# Nanobody design against ApaG

The target was the Co2+/Mg2+ efflux protein ApaG from Deinococcales.

Target sequence: MPEDFEITVHTQYLPERSSENHFVFVYFIRIENRGQETAQLLERHWLINDGEGRSMEVHGAGVVGEQPRFAPGGVFEYNSSVAVNSTPGVMRGTYTFALEGGERFEVLIPPFALRLPENLRELN

Starting nanobody (VHH), numbered sequentially along the chain: QVQLVESGGGLVQPGGRLRLSCAASGFTFDLFGLQWYRQSPGTERELVAAIFAVGGKTDYGDSVKGRFTISRDNAKTTVYLEMNSLKPEDTATYYCSANDALNEYWGRGTQVTVSS

Folding the sequences together gives this model.
């Protein structure tokens, strides 16, 4: 059930991969099932806003090519990257899970910032 | 333009080996997760192997674990699939794919046929 899943996100800005109007971040996600029911991650939905108010939306099956099944206490960790044309941006979204009986539910992904580190903002 | 071009498929006898390559261009390869999928006629496409963008973590479908190895060469912008101990059940069209948060790219596929 939605409240049984813990999702944590960390980000890292990659200045060596970034340029004017092209800001690259890696995000690391940990998903843990703290509940008593097995569920499978089926789909992801991302909403991404950049620093100029542009919205981008992604729907897709699974994460990084996988639809992991989470037994009670199960953990899955993955990373991916995102580029935006302006900062600060924000990513938010949901994962859709299914129980073994077929019932589906959504888990909110905590919104996280796509923001330059403070020292690099002073340089720009 | 983005391109993913698979090669190395072919006809091989059971127990044989093949190495698939997927040459990529048109995107920042080292920031993308990479996968191999396969599909036989009348079946759903299935994940064979994945390698993450950062850290090189890999994962495999249960039916190929221990026999197949995914790897990436970021300098050559190429992802590989080493296929050992091939079985008739491995016969399929193999596709490479690449993704980041916003993008998902697919190759056109290469045929692998395992037959005596």
């Amino acid at each position: 059930m939605p409240e049984d899943f813990e999702i944590t996100v960390h980000t890292q800005y990659l200045p060596e991969r970034s340029s004017e109007n092209h800001f690259v971040f890696v995000y690391f996600i940990r998903i843990e099932n703290r509940g008593q029911e097995t569920a499978q991650l089926l789909e992801r939905h991302w909403l991404i806003n950049d620093g100029e108010g542009r919205s981008m939306e992604v729907h897709g099956a699974g994460v990084v090519g996988e639809q992991p099944r989470f037994a009670p206490g199960g953990v899955f960790e993955y990373n991916s990257s995102v580029a935006v044309n302006s900062t600060p941006g924000v990513m938010r979204g949901t994962y859709t899970f299914a129980l073994e009986g077929g019932e589906r539910f959504e888990v909110l992904i905590p919104p996280f910032a796509l923001r330059l580190p403070e020292n690099l903002r002073e340089l720009n | 333009q983005v391109q993913l071009v698979e090669s190395g498929g072919g006809l091989v006898q059971p127990g044989g080996r093949l190495r698939l390559s997927c040459a990529a261009s048109g995107f920042t390869f080292d920031l993308f997760g990479l996968q191999w999928y396969r599909q036989s006629p009348g079946t759903e496409r299935e994940l064979v192997a994945a390698i993450f963008a950062v850290g090189g973590k890999t994962d495999y479908g249960d039916s190929v674990k221990g026999r197949f190895t995914i790897s990436r060469d970021n300098a050559k912008t190429t992802v590989y699939l080493e296929m050992n101990s091939l079985k008739p059940e491995d016969t399929a069209t193999y596709y490479c794919s690449a993704n980041d948060a916003l993008n998902e790219y697919w190759g056109r596929g290469t045929q692998v046929t395992v037959s005596s």

All structures and effects on binding here were computed predictions, plausible but never measured.

## The CDR1 and CDR3 contacts

Step 1 changed the binder's aspartate 30 to tryptophan and leucine 102 to phenylalanine. Against the starting design, the variant lost heavily on predicted affinity. Asp30 in CDR1 had formed a salt bridge with target Arg17, and Leu102 in CDR3 had rested against target Ile48, Met56 and Val82. The variant could not be placed reliably on the target, and neither change could be singled out as the cause.

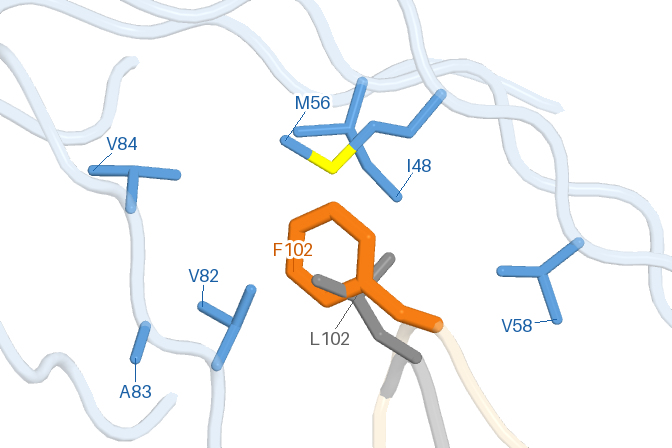
Leucine 102 to phenylalanine, with the old side chain in gray, the new one in orange and target residues, including Ile48, Met56 and Val82, in blue. Each close-up shows one of several predicted models, with close polar atoms joined by dashes; the text follows the consensus of the predictions, so the two can differ.

Step 2 changed leucine 102 to asparagine, which severely impaired modelled binding. Asn102 still touched target Met56 and made a hydrogen bond to the backbone of Ala83, but it lost Ile48 and Val82. A polar amide was probably a poor match for this hydrophobic patch.

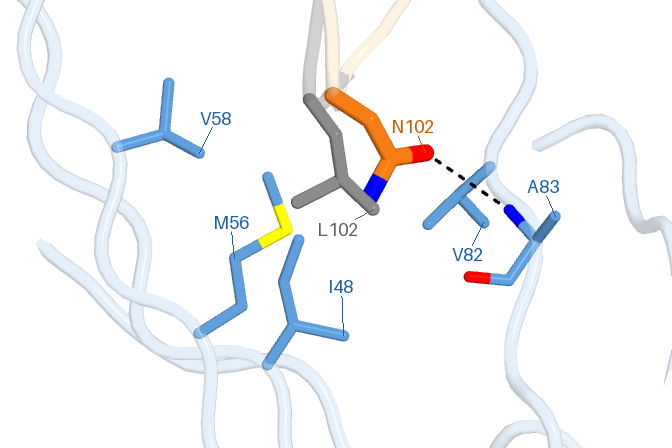
Leucine 102 to asparagine, beside target Ile48, Met56, Val82 and Ala83.

Step 3 changed leucine 31 to phenylalanine, and predicted binding moved sharply downward. Leu31 in CDR1 had lain against target Arg17 while its backbone bonded to target Ser81. No dependable complex emerged for Phe31, perhaps because the rigid ring did not fit there.

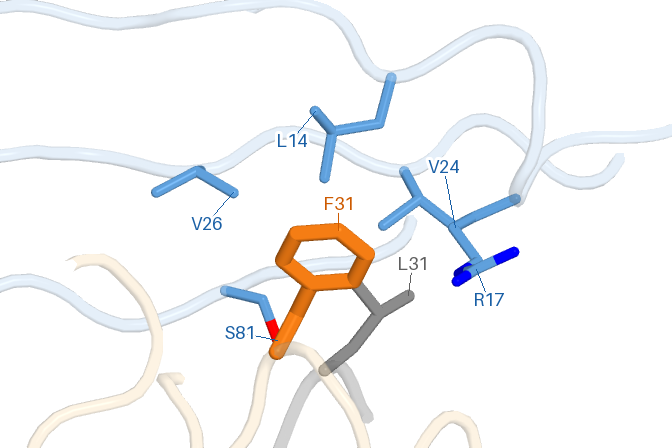
Leucine 31 to phenylalanine, near target Leu14, Arg17, Val24 and Ser81.

Step 4 introduced aspartate 30 to leucine and asparagine 99 to valine, which together greatly decreased the expected affinity. Leucine could not replace the salt bridge to target Arg17, while Asn99 in CDR3 had only grazed target Val64 and Ser80. The lost charge was a plausible cause, but the changes came together and the variant's placement was uncertain.

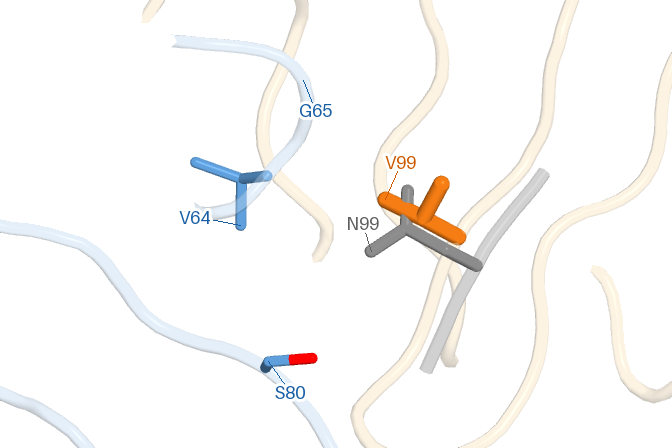
Asparagine 99 to valine, near target Val64, Gly65 and Ser80.

## Around the target's Val64 to Glu66 loop

Step 5, phenylalanine 52 to glycine, seemed to hurt modelled binding badly. The CDR2 ring had sat against target Val64 and Tyr78, and without it no clear binding arrangement was found. Glycine presumably left that surface uncovered and may also have loosened the binder's backbone.

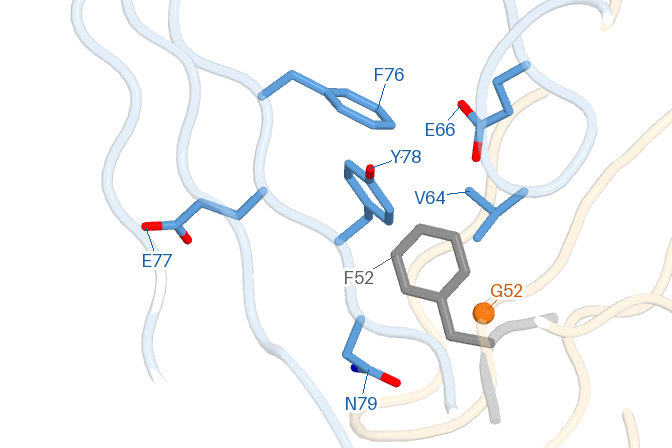
Phenylalanine 52 to glycine, facing target Val64, Glu77, Tyr78 and Asn79.

In step 6, the asparagine 99 to tryptophan variant was predicted to perform far worse than the working design, which was still the starting sequence. Where Asn99 had made only glancing contact, Trp99 pressed against target Arg44, Val64 and Gly65. Elsewhere, binder Leu31 reached target Val24, binder Gln35 bonded to the backbone of target Val64, and binder Tyr37 leaned on target Gly65. These added contacts did not explain the loss.

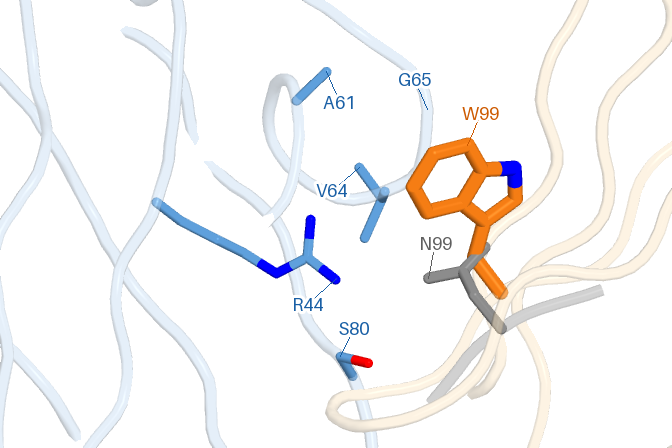
Asparagine 99 to tryptophan, beside target Arg44, Val64 and Gly65.

Step 7 paired leucine 31 to glycine with aspartate 59 to serine, and the variant roughly tied with the working design on predicted affinity. Gly31 kept the backbone hydrogen bond to target Ser81 but gave up contact with target Arg17, against which binder Thr28 and Asp30 now settled. In CDR2, Asp59 had sat close to the like charge of target Glu66, whereas Ser59 hydrogen-bonded to it. Binder Ala53 also gained a backbone bond to target Asn79. Gains and losses may have cancelled, and neither change was kept.

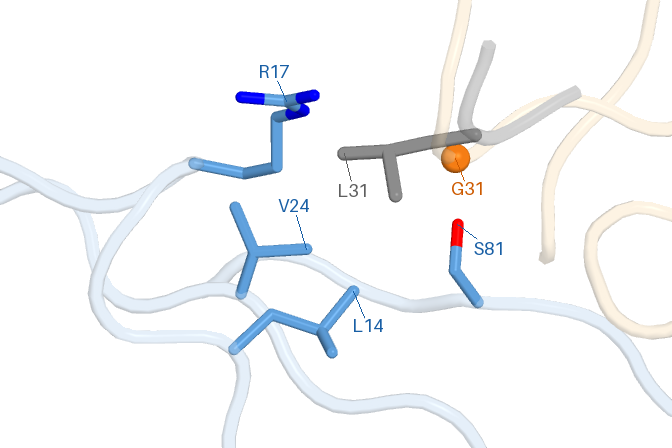
Leucine 31 to glycine, near target Leu14, Arg17, Val24 and Ser81.

## Around target Arg17 and the Ser81 strand

Step 8 brought threonine 28 to serine and aspartate 100 to glutamate into the working design, and the pair boosted predicted binding. Thr28 in CDR1 had had no steady partner, but Ser28 hydrogen-bonded to target Arg17. In CDR3, Asp100 had brushed target Ser80 and Ser81, and Glu100 extended that light contact to Val82 and Ala83. Binder Leu31 also picked up target Val24. The new hydrogen bond was a possible explanation, though neither change was tested alone. Both were carried forward.

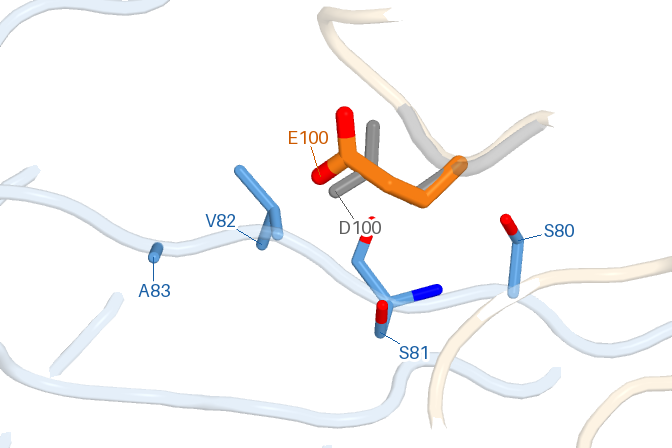
Aspartate 100 to glutamate, along target Ser80, Ser81, Val82 and Ala83.

After step 9, leucine 31 to phenylalanine with phenylalanine 52 to tyrosine, computed binding moved far below that of the working design. Leu31 had touched target Arg17 and Val24, and Phe52 had covered target Val64 and Tyr78, but the variant gave no trustworthy complex. Phe31 alone had been very damaging in step 3, so this said little about tyrosine at 52.

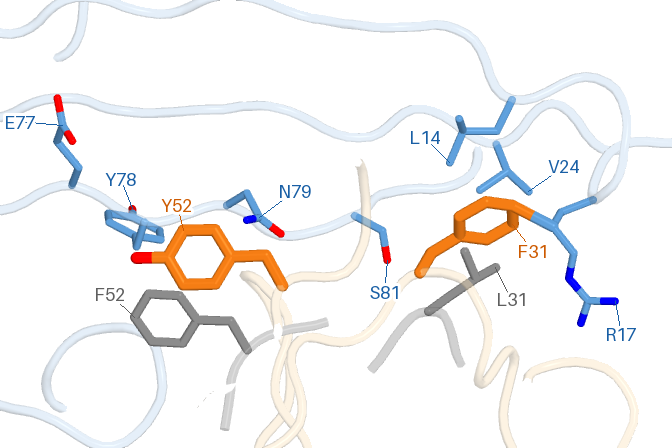
Leucine 31 to phenylalanine and phenylalanine 52 to tyrosine, with target Arg17, Val24, Tyr78 and Asn79.

Step 10, leucine 102 to alanine, decreased the binder's predicted affinity. Ala102 retained target Met56 but no longer reached Ile48 or Val82. Asparagine had lost the same contacts, suggesting that this patch needed a nonpolar side chain long enough to span it.

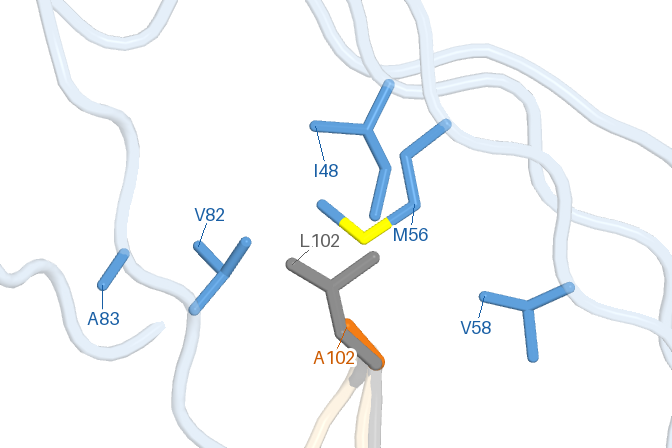
Leucine 102 to alanine, beside target Ile48, Met56 and Val82.

Step 11, leucine 31 to tyrosine, appeared very harmful to modelled binding. Leucine had fitted against target Arg17 and Val24, with its backbone bonded to Ser81, whereas the tyrosine variant had no convincing position on the target. Together with the phenylalanine result, this suggested too little room for an aromatic ring.

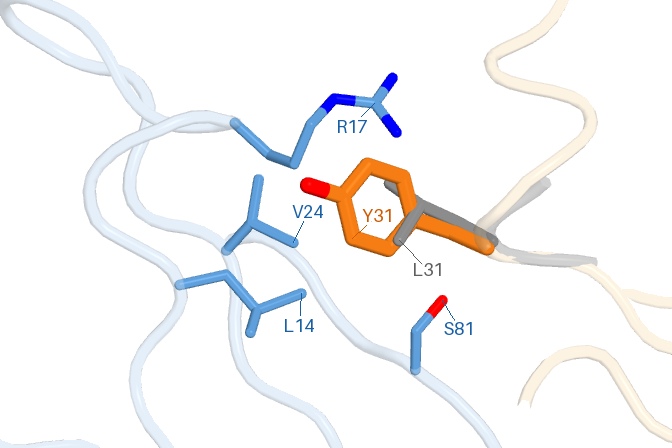
Leucine 31 to tyrosine, with the variant laid onto the earlier design's pose near target Leu14, Arg17, Val24 and Ser81.

In step 12, the glutamate 100 to asparagine variant performed better than the working design in the prediction. Glu100 had only skimmed the target strand from Ser80 to Ala83, while Asn100 sat against Ser81 and hydrogen-bonded to it. A shorter polar side chain probably fitted more comfortably beside the strand. Asn100 joined Ser28 in the working design.

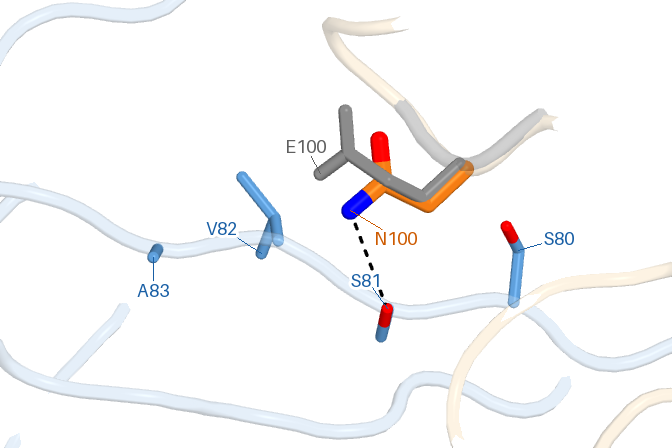
Glutamate 100 to asparagine, along target Ser80, Ser81, Val82 and Ala83.

Step 13 changed aspartate 30 to tryptophan on its own, and the variant lost to the working design by a wide margin on predicted affinity. Trp30 lay against target Arg17, but the salt bridge was gone. Contact with a large ring was apparently no substitute for an opposite charge.

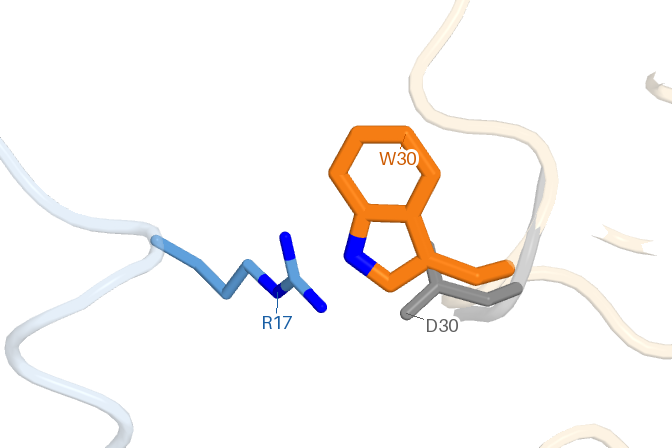
Aspartate 30 to tryptophan, next to target Arg17.

## The CDR2 and CDR3 contacts

Step 14 changed phenylalanine 52 to glutamine, which strengthened the modelled binding. Gln52 preserved the ring's contacts with target Val64 and Tyr78. It added hydrogen bonds to the target backbone at Glu77 and Asn79 and to the Asn79 side chain, although binder Val54 lost touch with target Val26. Glutamine probably suited the site because its carbon chain covered the surface while its amide paired with polar groups along the strand. The change was carried forward.

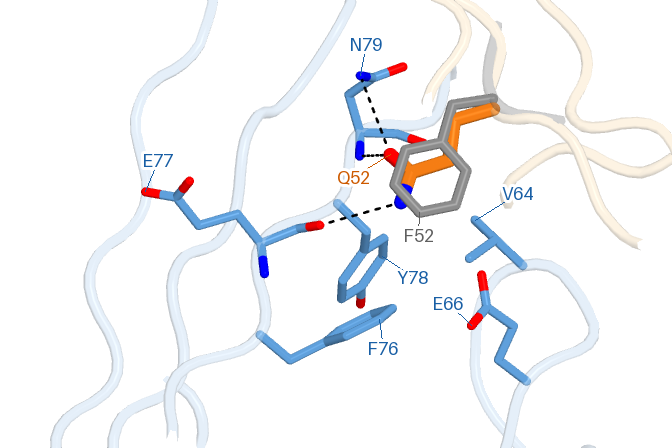
Phenylalanine 52 to glutamine, facing target Val64, Glu77, Tyr78 and Asn79.

With step 15, asparagine 100 to tyrosine, predicted binding fell steeply relative to the working design. Asn100 had been tucked against target Ser81 and bonded to it, but the Tyr100 complex was too uncertain to interpret. The ring may have been too bulky so close to the strand.

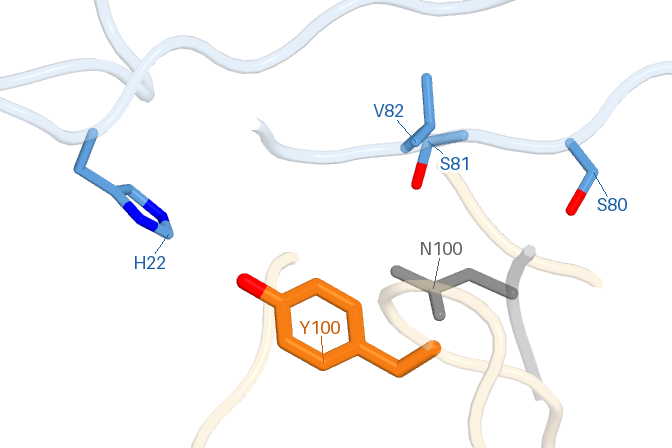
Asparagine 100 to tyrosine, near target His22, Ser80, Ser81 and Val82.

Step 16 introduced alanine 50 to lysine, which greatly reduced the expected affinity. Ala50 in CDR2 had scarcely reached target Val64 and Glu66, whereas Lys50 lay against both and formed a salt bridge with Glu66. However, binder Gln35 lost target Gly65, binder Gln52 lost target Val64, and binder Lys57 lost its hydrogen bond to the backbone of target Glu77. The long side chain seemed to disturb its neighbours more than the charge pair could repay.

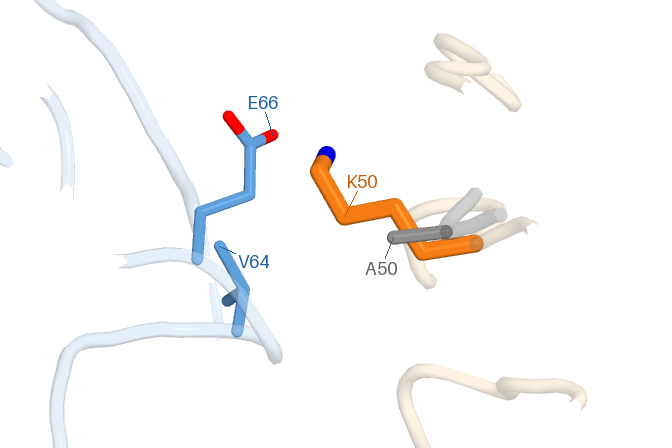
Alanine 50 to lysine, beside target Val64 and Glu66.

Step 17, asparagine 100 to aspartate, seemed to matter little for predicted binding. Restoring the original residue exchanged the hydrogen bond to target Ser81 for faint contact with Ser80 and Ser81. That bond therefore looked dispensable, and the gain in step 12 may have owed more to shortening the side chain. Asn100 stayed in the working design.

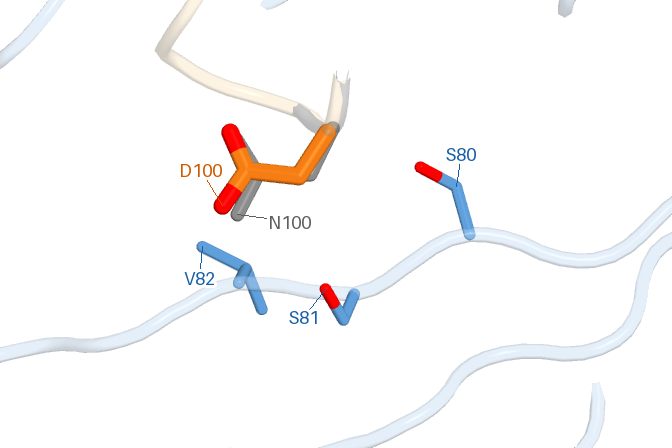
Asparagine 100 to aspartate, along target Ser80, Ser81 and Val82.

In step 18, the asparagine 99 to glutamate variant was predicted to perform on par with the working design. Asn99 had lightly touched target Arg44, Val64, Gly65 and Ser80. Glu99 formed a salt bridge with Arg44 and a hydrogen bond to the Val64 backbone, and binder Gln35 also came against Val64. The contacts alone did not account for the tie, though the cost of stripping water from a carboxylate may have offset them. The change was not kept.

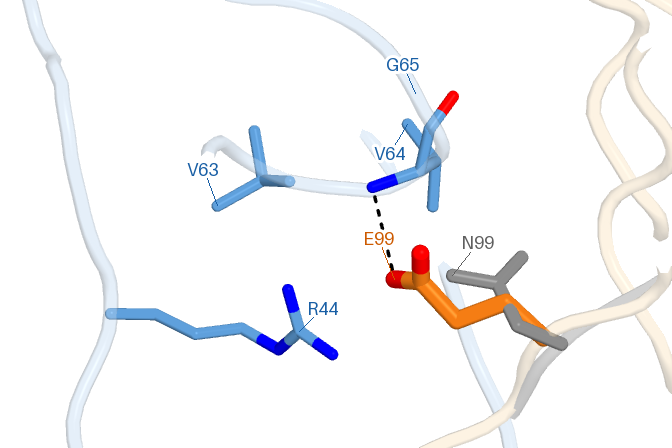
Asparagine 99 to glutamate, beside target Arg44, Val64 and Gly65.

## The whole interface

The best design overall came from step 14 and was predicted to bind far better than the start. Its net changes were threonine 28 to serine, phenylalanine 52 to glutamine and aspartate 100 to asparagine.

Final sequence: QVQLVESGGGLVQPGGRLRLSCAASGFSFDLFGLQWYRQSPGTERELVAAIQAVGGKTDYGDSVKGRFTISRDNAKTTVYLEMNSLKPEDTATYYCSANNALNEYWGRGTQVTVSS

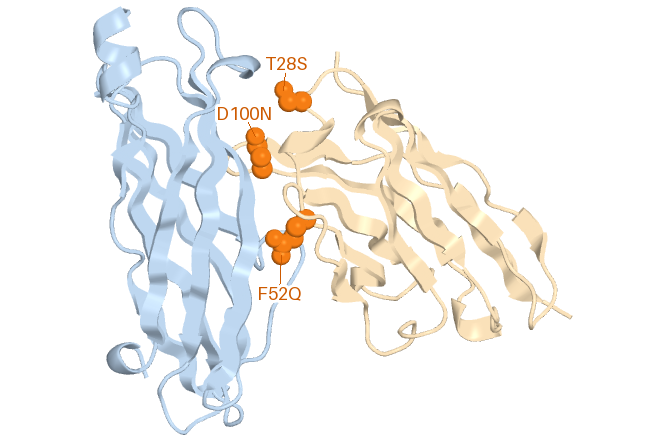
The final complex, with the target in pale blue, the binder in pale orange and the side chains that differ from the start as orange spheres.

In CDR1, the predictions favored an acidic residue at 30 to pair with target Arg17, and a serine at 28 may have helped by bonding to the same arginine. Leucine suited position 31, against target Leu14 and Arg17, although glycine was tolerated alongside Ser59.

In CDR2, they favored glutamine at 52, which both covered target Val64 and Tyr78 and hydrogen-bonded to the strand at Glu77 and Asn79. In CDR3, they favored a short polar residue at 100, either asparagine or aspartate, and leucine at 102 across target Ile48, Met56 and Val82. Binder Gln35, Leu47, Val54, Lys57 and Ala101 also contacted the target but were never varied.

The predictions argued against aromatic rings at 30, 31, 99 and 100, glycine at 52, lysine at 50, and a small or polar residue at 102. Extra contacts, even new salt bridges, did not by themselves raise predicted affinity, and the changes that did raise it added little or no bulk while keeping the main contacts in place.